Scientist: This site on the universal stress protein from Companilactobacillus offers a strand edge, with backbone groups that need hydrogen-bond partners, beside a helix of mixed oily and polar side chains. How does a minibinder satisfy both?

The target is MYKKILVAIDGSKSAYNALDSAVDLAKQFNSEIYLVSVVNTANLPMNVGVSYAPGLTRDLEDSAEKDLQKASEIVKKAGLSSTVKLLNGEPREQLTRFPEENGIDLIVMGKTGTSAFTRVFVGSVTRYVSEHTSINILIVV

The starting binder is DDPVVDPSALLLKGMTEAEAWAAAREIGEALVAAEPKPSHYYHVLERDPDDPSFIIIRIKRYRNQ

A model of the two together, with the target as the first chain:
Amino acid sequence: MYKKILVAIDGSKSAYNALDSAVDLAKQFNSEIYLVSVVNTANLPMNVGVSYAPGLTRDLEDSAEKDLQKASEIVKKAGLSSTVKLLNGEPREQLTRFPEENGIDLIVMGKTGTSAFTRVFVGSVTRYVSEHTSINILIVV
Amino acid sequence: DDPVVDPSALLLKGMTEAEAWAAAREIGEALVAAEPKPSHYYHVLERDPDDPSFIIIRIKRYRNQ
């Protein structure tokens, strides 16, 4: 029985498909839902991020906040509550570390890319997390 | 129709083979139960032929209503 389900939100259709499945599971298991988005600040060039594109970080954060708000409304309309977290940093590290630190017992992620489910094209973040976590992971197409 | 989202993959770490299949069955049953008309759906479990560390959970609809 899963008590805490984490859904990784990045604004993609795949992530919202994952959210729909997580909502379905949360209703059946009576689970808490954590909605998590990671703003990737680790890959920005250090000397470029502030000078070259002063609004880029804010745009990324605004976009992630809008994605999380939309996801939260979907959960609310389903009759559930959610915990919303926006994280800054390396997505692979954050989505491995945060679930363990917060007692998550199921991670739900979308499959990225264009391949059919039976082909093993899984986004680099999803693959990394699946290889480095001891927590059950559900990859949704 | 088209809105039915097919398959999910469940990666289980630290579980025995029996525990992995039981967890996949539990998730499959929950996903079917969440459909508006659960009696119209069933789940199928299989190892992913391309990566056997995954169990694929497919939710399918009966073609005859």
């Amino acid at each position: 029985m899963y008590k805490k389900i984490l859904v990784a939100i990045d604004g993609s259709k795949s992530a919202y498909n994952a959210l729909d499945s997580a909502v379905d599971l949360a209703k059946q298991f009576n689970s808490e839902i954590y909605l998590v988005s990671v703003v990737n600040t680790a890959n920005l060039p250090m000397n470029v991020g502030v000078s070259y594109a002063p609004g880029l970080t804010r745009d990324l954060e605004d976009s992630a906040e809008k994605d999380l708000q939309k996801a939260s409304e979907i959960v609310k309309k389903a009759g559930l509550s959610s915990t919303v977290k926006l994280l800054n940093g390396e997505p692979r590290e954050q989505l491995t570390r945060f679930p363990e630190e917060n007692g998550i017992d199921l991670i739900v992620m979308g499959k990225t890319g264009t391949s059919a489910f039976t082909r093993v094209f899984v986004g680099s973040v999803t693959r990394y997390v699946s290889e480095h976590t001891s927590i059950n992971i559900l990859i949704v197409v | 129709d088209d809105p039915v989202v097919d398959p999910s993959a469940l990666l289980l770490k630290g579980m025995t083979e029996a525990e992995a299949w039981a967890a996949a069955r539990e998730i499959g049953e929950a996903l079917v139960a969440a459909e508006p008309k659960p009696s119209h759906y069933y789940h199928v479990l299989e190892r992913d032929p391309d990566d056997p560390s995954f169990i694929i959970i497919r939710i399918k609809r009966y073609r005859n209503q």

Colleague: We can compare each variant with the baseline, the best design so far. Structures and outcomes alike are computed, not measured, and reflect how a model rates each predicted interface.

Scientist: What happens with phenylalanine in place of the binder's Ile27 and glutamine in place of Ala33?

Colleague: Predicted affinity falls sharply. On the binder's first helix, Ile27 rests against target Tyr2 and Leu25, while Ala33 grazes Gln28. The variant has no reliable placement. A ring may crowd position 27, but either swap could be responsible.

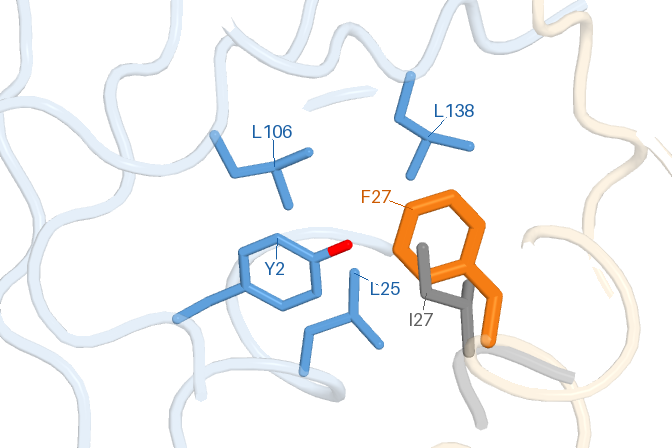
Phenylalanine (orange) in place of Ile27 (gray), with target Tyr2, Leu25, Leu106 and Leu138 in blue. The close-ups each come from a single predicted structure, whose polar contacts are dashed; the text goes by what most predictions agree on, which may be fewer bonds.

Scientist: And histidine in place of Phe54?

Colleague: That scores below the baseline. Phe54 reaches from a loop to target Ile139, whereas histidine finds no lasting contact, probably because a polar ring suits that hydrocarbon less well. Binder Ile27 gains target Leu138, but binder Leu12 loses Asn136.

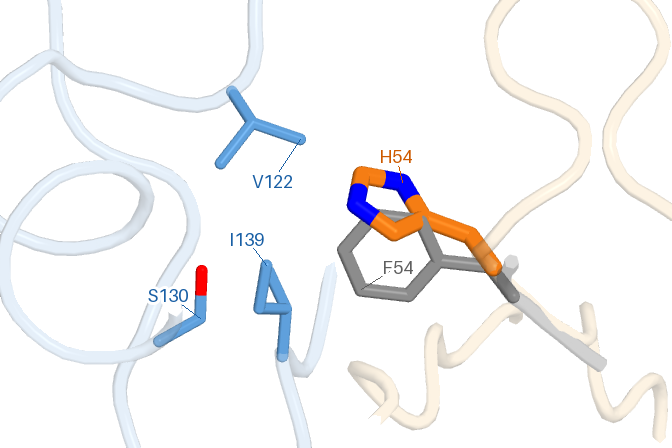
Histidine in place of Phe54, with target Val122, Ser130 and Ile139.

Scientist: What about tyrosine in place of both Pro7 and Ala34, with glutamine in place of Leu12?

Colleague: It scores far lower. In the baseline, Pro7 brushes the target's tail, Leu12 lies against target Asn136, and Ala34 meets target Asp24. The variant's docking is too uncertain to show which swap hurts.

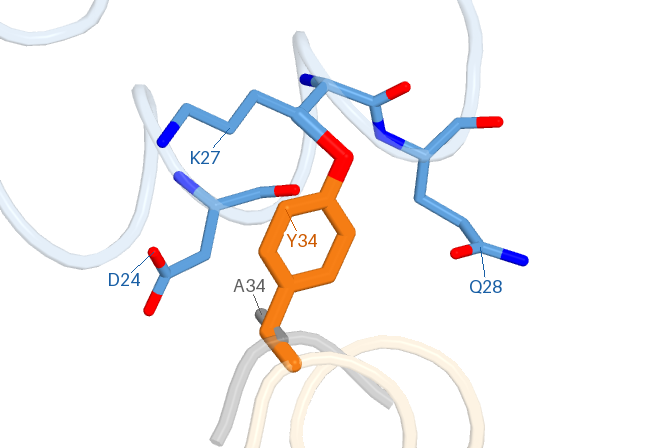
Tyrosine in place of Ala34, with target Asp24, Lys27 and Gln28.

Scientist: Arginine in place of Glu26?

Colleague: Predicted affinity rises, and Arg26 joins the baseline. This helix position moves from target Phe29 to Met1, while binder Ala9 loses target Phe117. Arginine's long chain may lie well along methionine. No salt bridge appears that would explain the gain by charge.

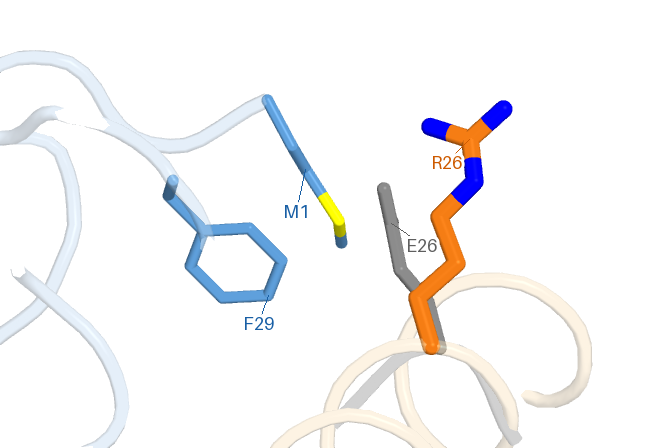
Arginine in place of Glu26, with target Met1 and Phe29.

Scientist: Proline in place of Leu12, with serine in place of Ala34?

Colleague: The pair scores far below the baseline. The old side chains touch target Asn136 and Asp24 respectively, but no dependable complex emerges for the variant, so contacts cannot explain the drop.

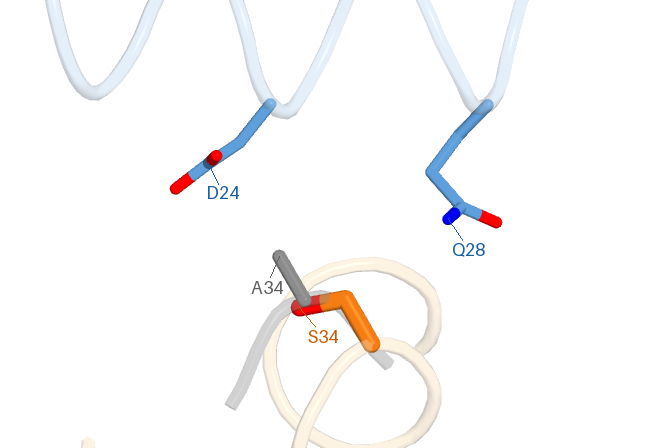
Serine in place of Ala34, overlaid on the earlier design's pose, with target Asp24 and Gln28.

Scientist: Suppose we put valine in place of Ser8, threonine in place of Ile27 and methionine in place of Ile56.

Colleague: That scores above the baseline, and all three carry forward. On the binder's first strand, Val8 keeps target Leu138 and adds Val140, as suits a branched, oily residue. Thr27 gives up target Phe29 but stays against Tyr2 and Leu25, and hydrogen-bonds to Tyr2. Met56 skims target Val141, where Ile56 had no regular partner. No swap can take sole credit.

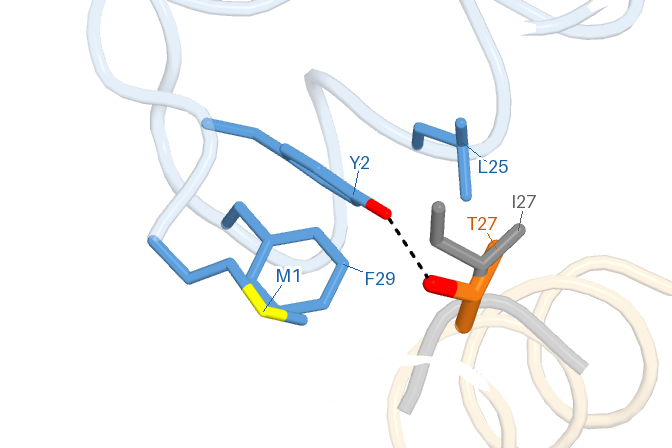
Threonine in place of Ile27, with target Met1, Tyr2, Leu25 and Phe29.

Scientist: Proline in place of Ala30, and glutamate in place of Asp50?

Colleague: Predicted affinity falls steeply. Ala30 nestles against target Gln28 and Phe29, and the loop residue Asp50 against target Thr118. The variant cannot be placed with confidence. Proline lacks the amide hydrogen a helix needs, making it the likelier, though unproven, cause.

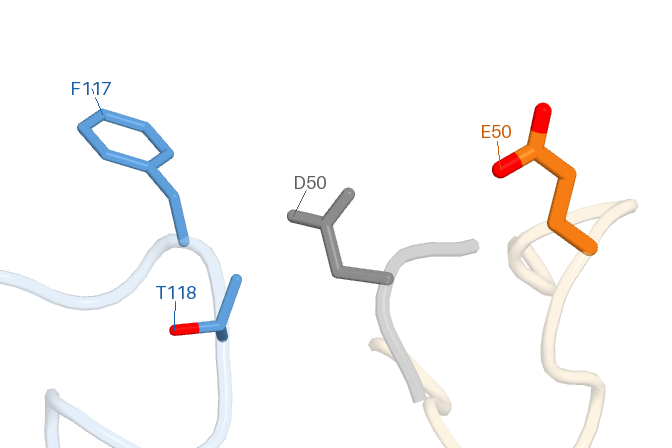
Glutamate in place of Asp50, overlaid on the earlier design's pose, with target Phe117 and Thr118.

Scientist: How about valine in place of Lys13, and phenylalanine in place of both Thr27 and Leu31?

Colleague: It scores much lower. Lys13 hydrogen-bonds to the backbone of target Ser130 and Thr133, and through its own backbone to Asn136, whereas valine merely touches Ser130. Phe27 adds target Phe29 and Leu106 but loses the bond to Tyr2, and Phe31 stays on target Leu25. The binder shifts, gaining a salt bridge from its Asp48 to target Arg127 while its Val8 and Phe54 lose contacts. The added bulk apparently cannot repay these losses.

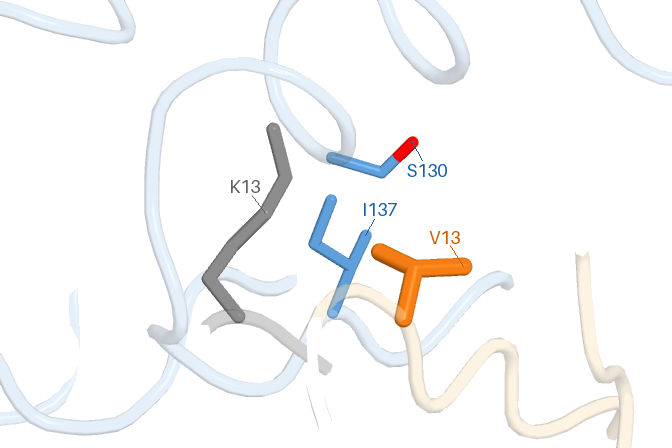
Valine in place of Lys13, with the old binder overlaid on the new pose beside target Ser130 and Ile137.

Scientist: Leucine in place of Asp6, and threonine in place of Met56?

Colleague: Predicted affinity rises, making this the baseline. Position 6 trades glancing contacts with target Asn17 and Val141 for equally light ones with Ser21 and Val140. Thr56 has no consistent partner, and binder Pro7 now settles against target Val141. Shedding a charge or trimming methionine may let the strand end sit closer.

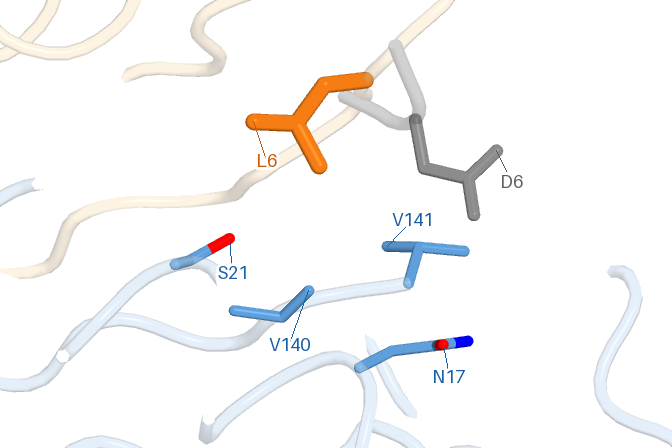
Leucine in place of Asp6, with target Asn17, Ser21, Val140 and Val141.

Scientist: Take phenylalanine in place of Leu11, lysine in place of Arg26 and arginine in place of Asp50.

Colleague: That variant scores far below the baseline. Phe11 keeps the backbone bond to target Ile137, and Lys26 still meets target Met1. But Asp50 by now forms a salt bridge with target Arg119, which arginine loses, and binder Lys13 slips off target Ile135. Charge repulsion is a plausible cause, though it isn't isolated.

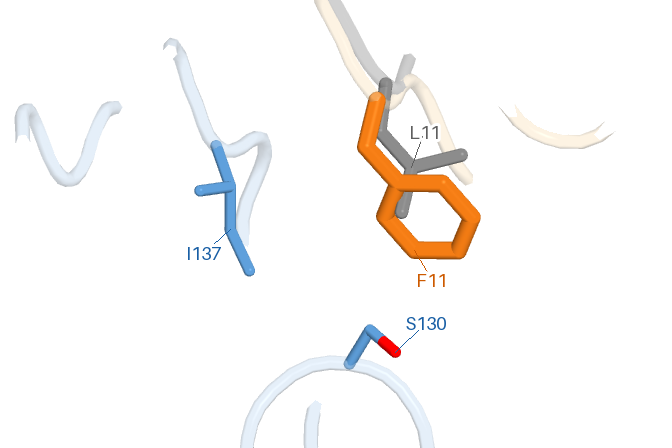
Phenylalanine in place of Leu11, with target Ser130 and Ile137.

Scientist: Serine in place of Leu12, with phenylalanine in place of Lys13?

Colleague: There is a large fall in predicted affinity. Ser12 only brushes target Ile135 and Asn136, and Phe13 holds none of lysine's contacts. Binder Pro7 also loses target Val141, and Val8 loses target Leu138, suggesting that this loop steadies the whole strand.

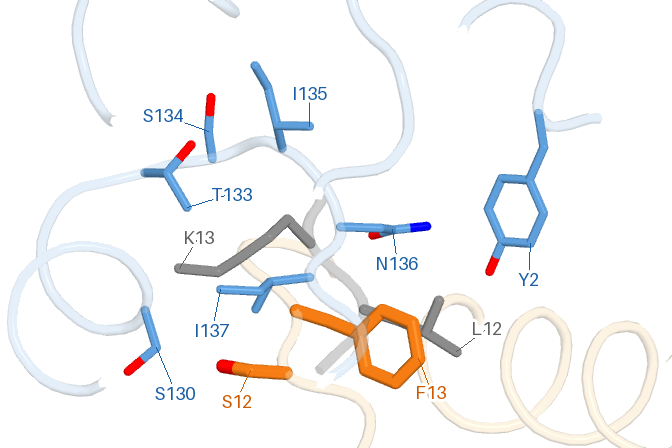
Serine in place of Leu12 and phenylalanine in place of Lys13, with target residues including Ser130, Thr133 and Asn136.

Scientist: Glutamate in place of Asp48?

Colleague: It scores about level, so Asp48 stays. Both lean on target Val120 from a loop, and the extra methylene seems to matter little.

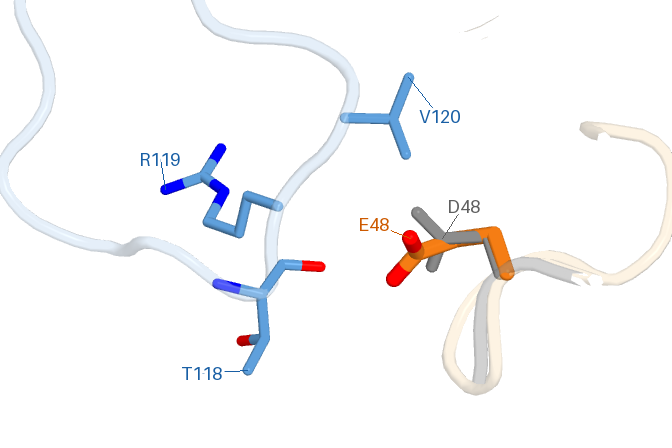
Glutamate in place of Asp48, with target Thr118, Arg119 and Val120.

Scientist: And proline in place of Leu12 by itself?

Colleague: Predicted affinity is essentially unchanged, and Leu12 stays. Proline touches target Asn136 more lightly, so leucine's packing looks dispensable. That points to Ser34, or the combination, in the earlier pair, although the baseline has since changed.

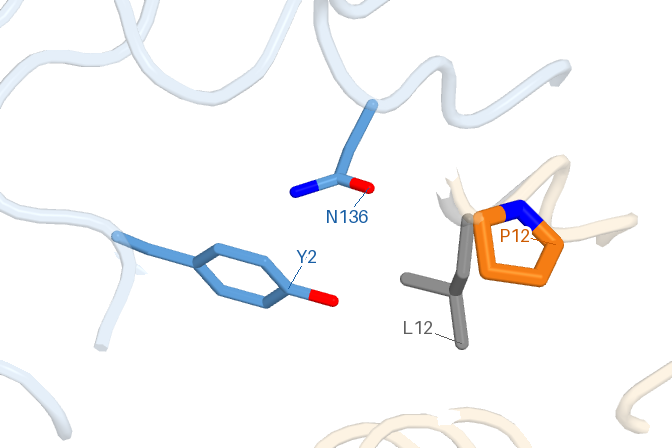
Proline in place of Leu12, with target Tyr2 and Asn136.

Scientist: Phenylalanine in place of Arg26, and tyrosine in place of Ala30?

Colleague: Those score far lower. Arg26 lies along target Met1, and Ala30 against target Gln28 and Phe29. The rings may not fit between the helices, but there is no trustworthy arrangement to check.

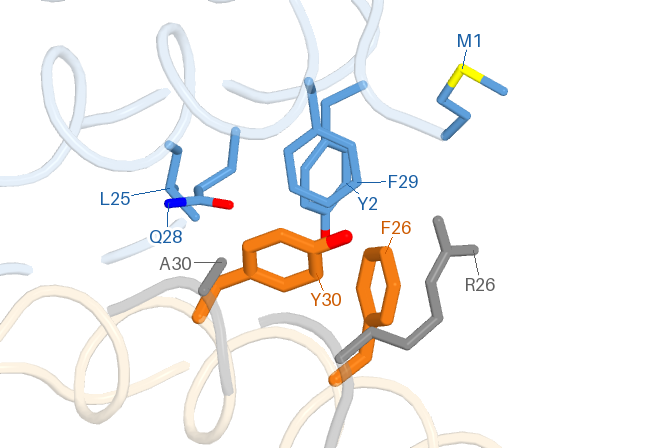
Phenylalanine in place of Arg26 and tyrosine in place of Ala30, with target residues including Met1, Gln28 and Phe29.

Scientist: What about aspartate in place of Leu6, and isoleucine in place of both Thr27 and Thr56?

Colleague: Predicted affinity falls a long way with these starting residues restored. Ile27 regains target Phe29 but cannot hydrogen-bond to Tyr2. Asp6 makes only faint contacts, Ile56 makes no persistent ones, and binder Lys13 loses target Ile135. This fits a useful role for the Thr27 hydroxyl without isolating it.

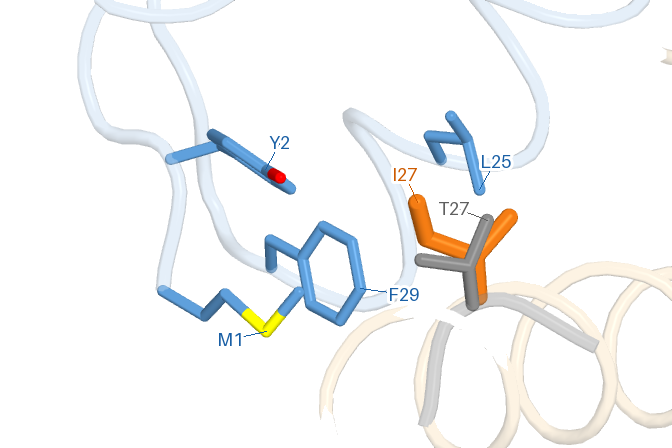
Isoleucine in place of Thr27, with target Met1, Tyr2, Leu25 and Phe29.

Scientist: Glutamate in place of Leu10, and glycine in place of Ala23?

Colleague: The result is far below the baseline. Leu10 covers target Leu138, and Ala23 just reaches target Met1 and Tyr2. The variant's position is unresolved. Burying a charge against leucine could be costly, as could loosening the helix with glycine.

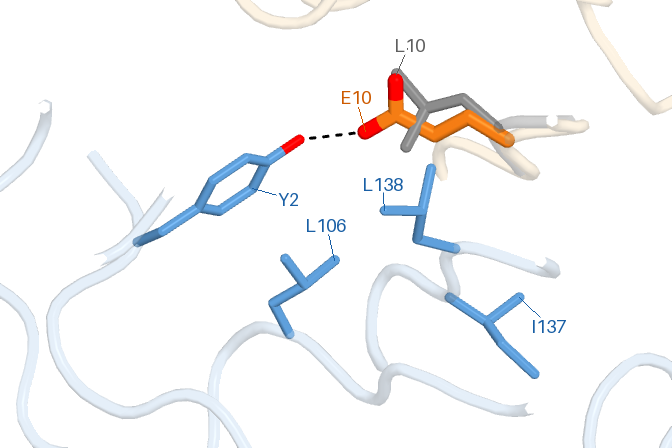
Glutamate in place of Leu10, with target Tyr2, Leu106, Ile137 and Leu138.

Scientist: Which design comes out best?

Colleague: The one carrying Leu6, Val8, Arg26, Thr27 and Thr56. It scores far above the start, with a confidently predicted interface.

Its sequence is DDPVVLPVALLLKGMTEAEAWAAARRTGEALVAAEPKPSHYYHVLERDPDDPSFITIRIKRYRNQ

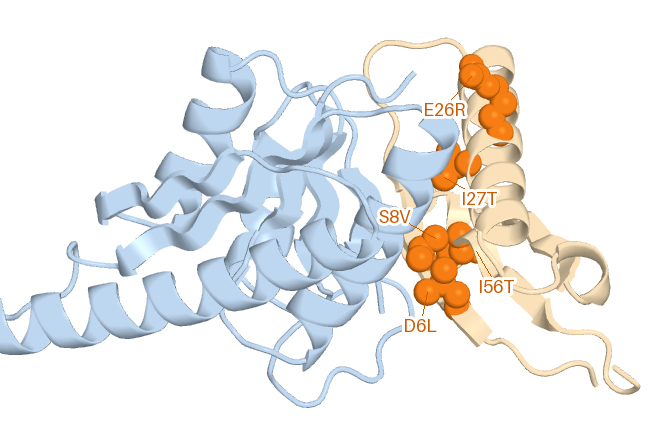
The final complex, with the target pale blue, the binder pale orange and side chains that differ from the start as orange spheres.

Scientist: So what does this target want from a binder?

Colleague: The predictions favor a strand whose Pro7, Ala9 and Leu11 pair through the backbone with target Val141, Ile139 and Ile137, with oily side chains at binder positions 8 and 10 over target Leu138. In the binder's loops, they favor Lys13 for hydrogen bonds, an acidic Asp50 facing target Arg119, and a nonpolar ring at 54 against target Ile139. On its helix, they favor arginine at 26, a small hydroxyl-bearing threonine at 27, leucine at 31 and compact alanines at 30 and 34. Positions 12 and 48 allow some latitude.

They disfavor histidine at 54. On the less certain evidence of combined swaps, they also argue against large rings or proline on the helix's contact face, a charge at 10, a positive charge at 50, and a hydrophobic replacement for Lys13.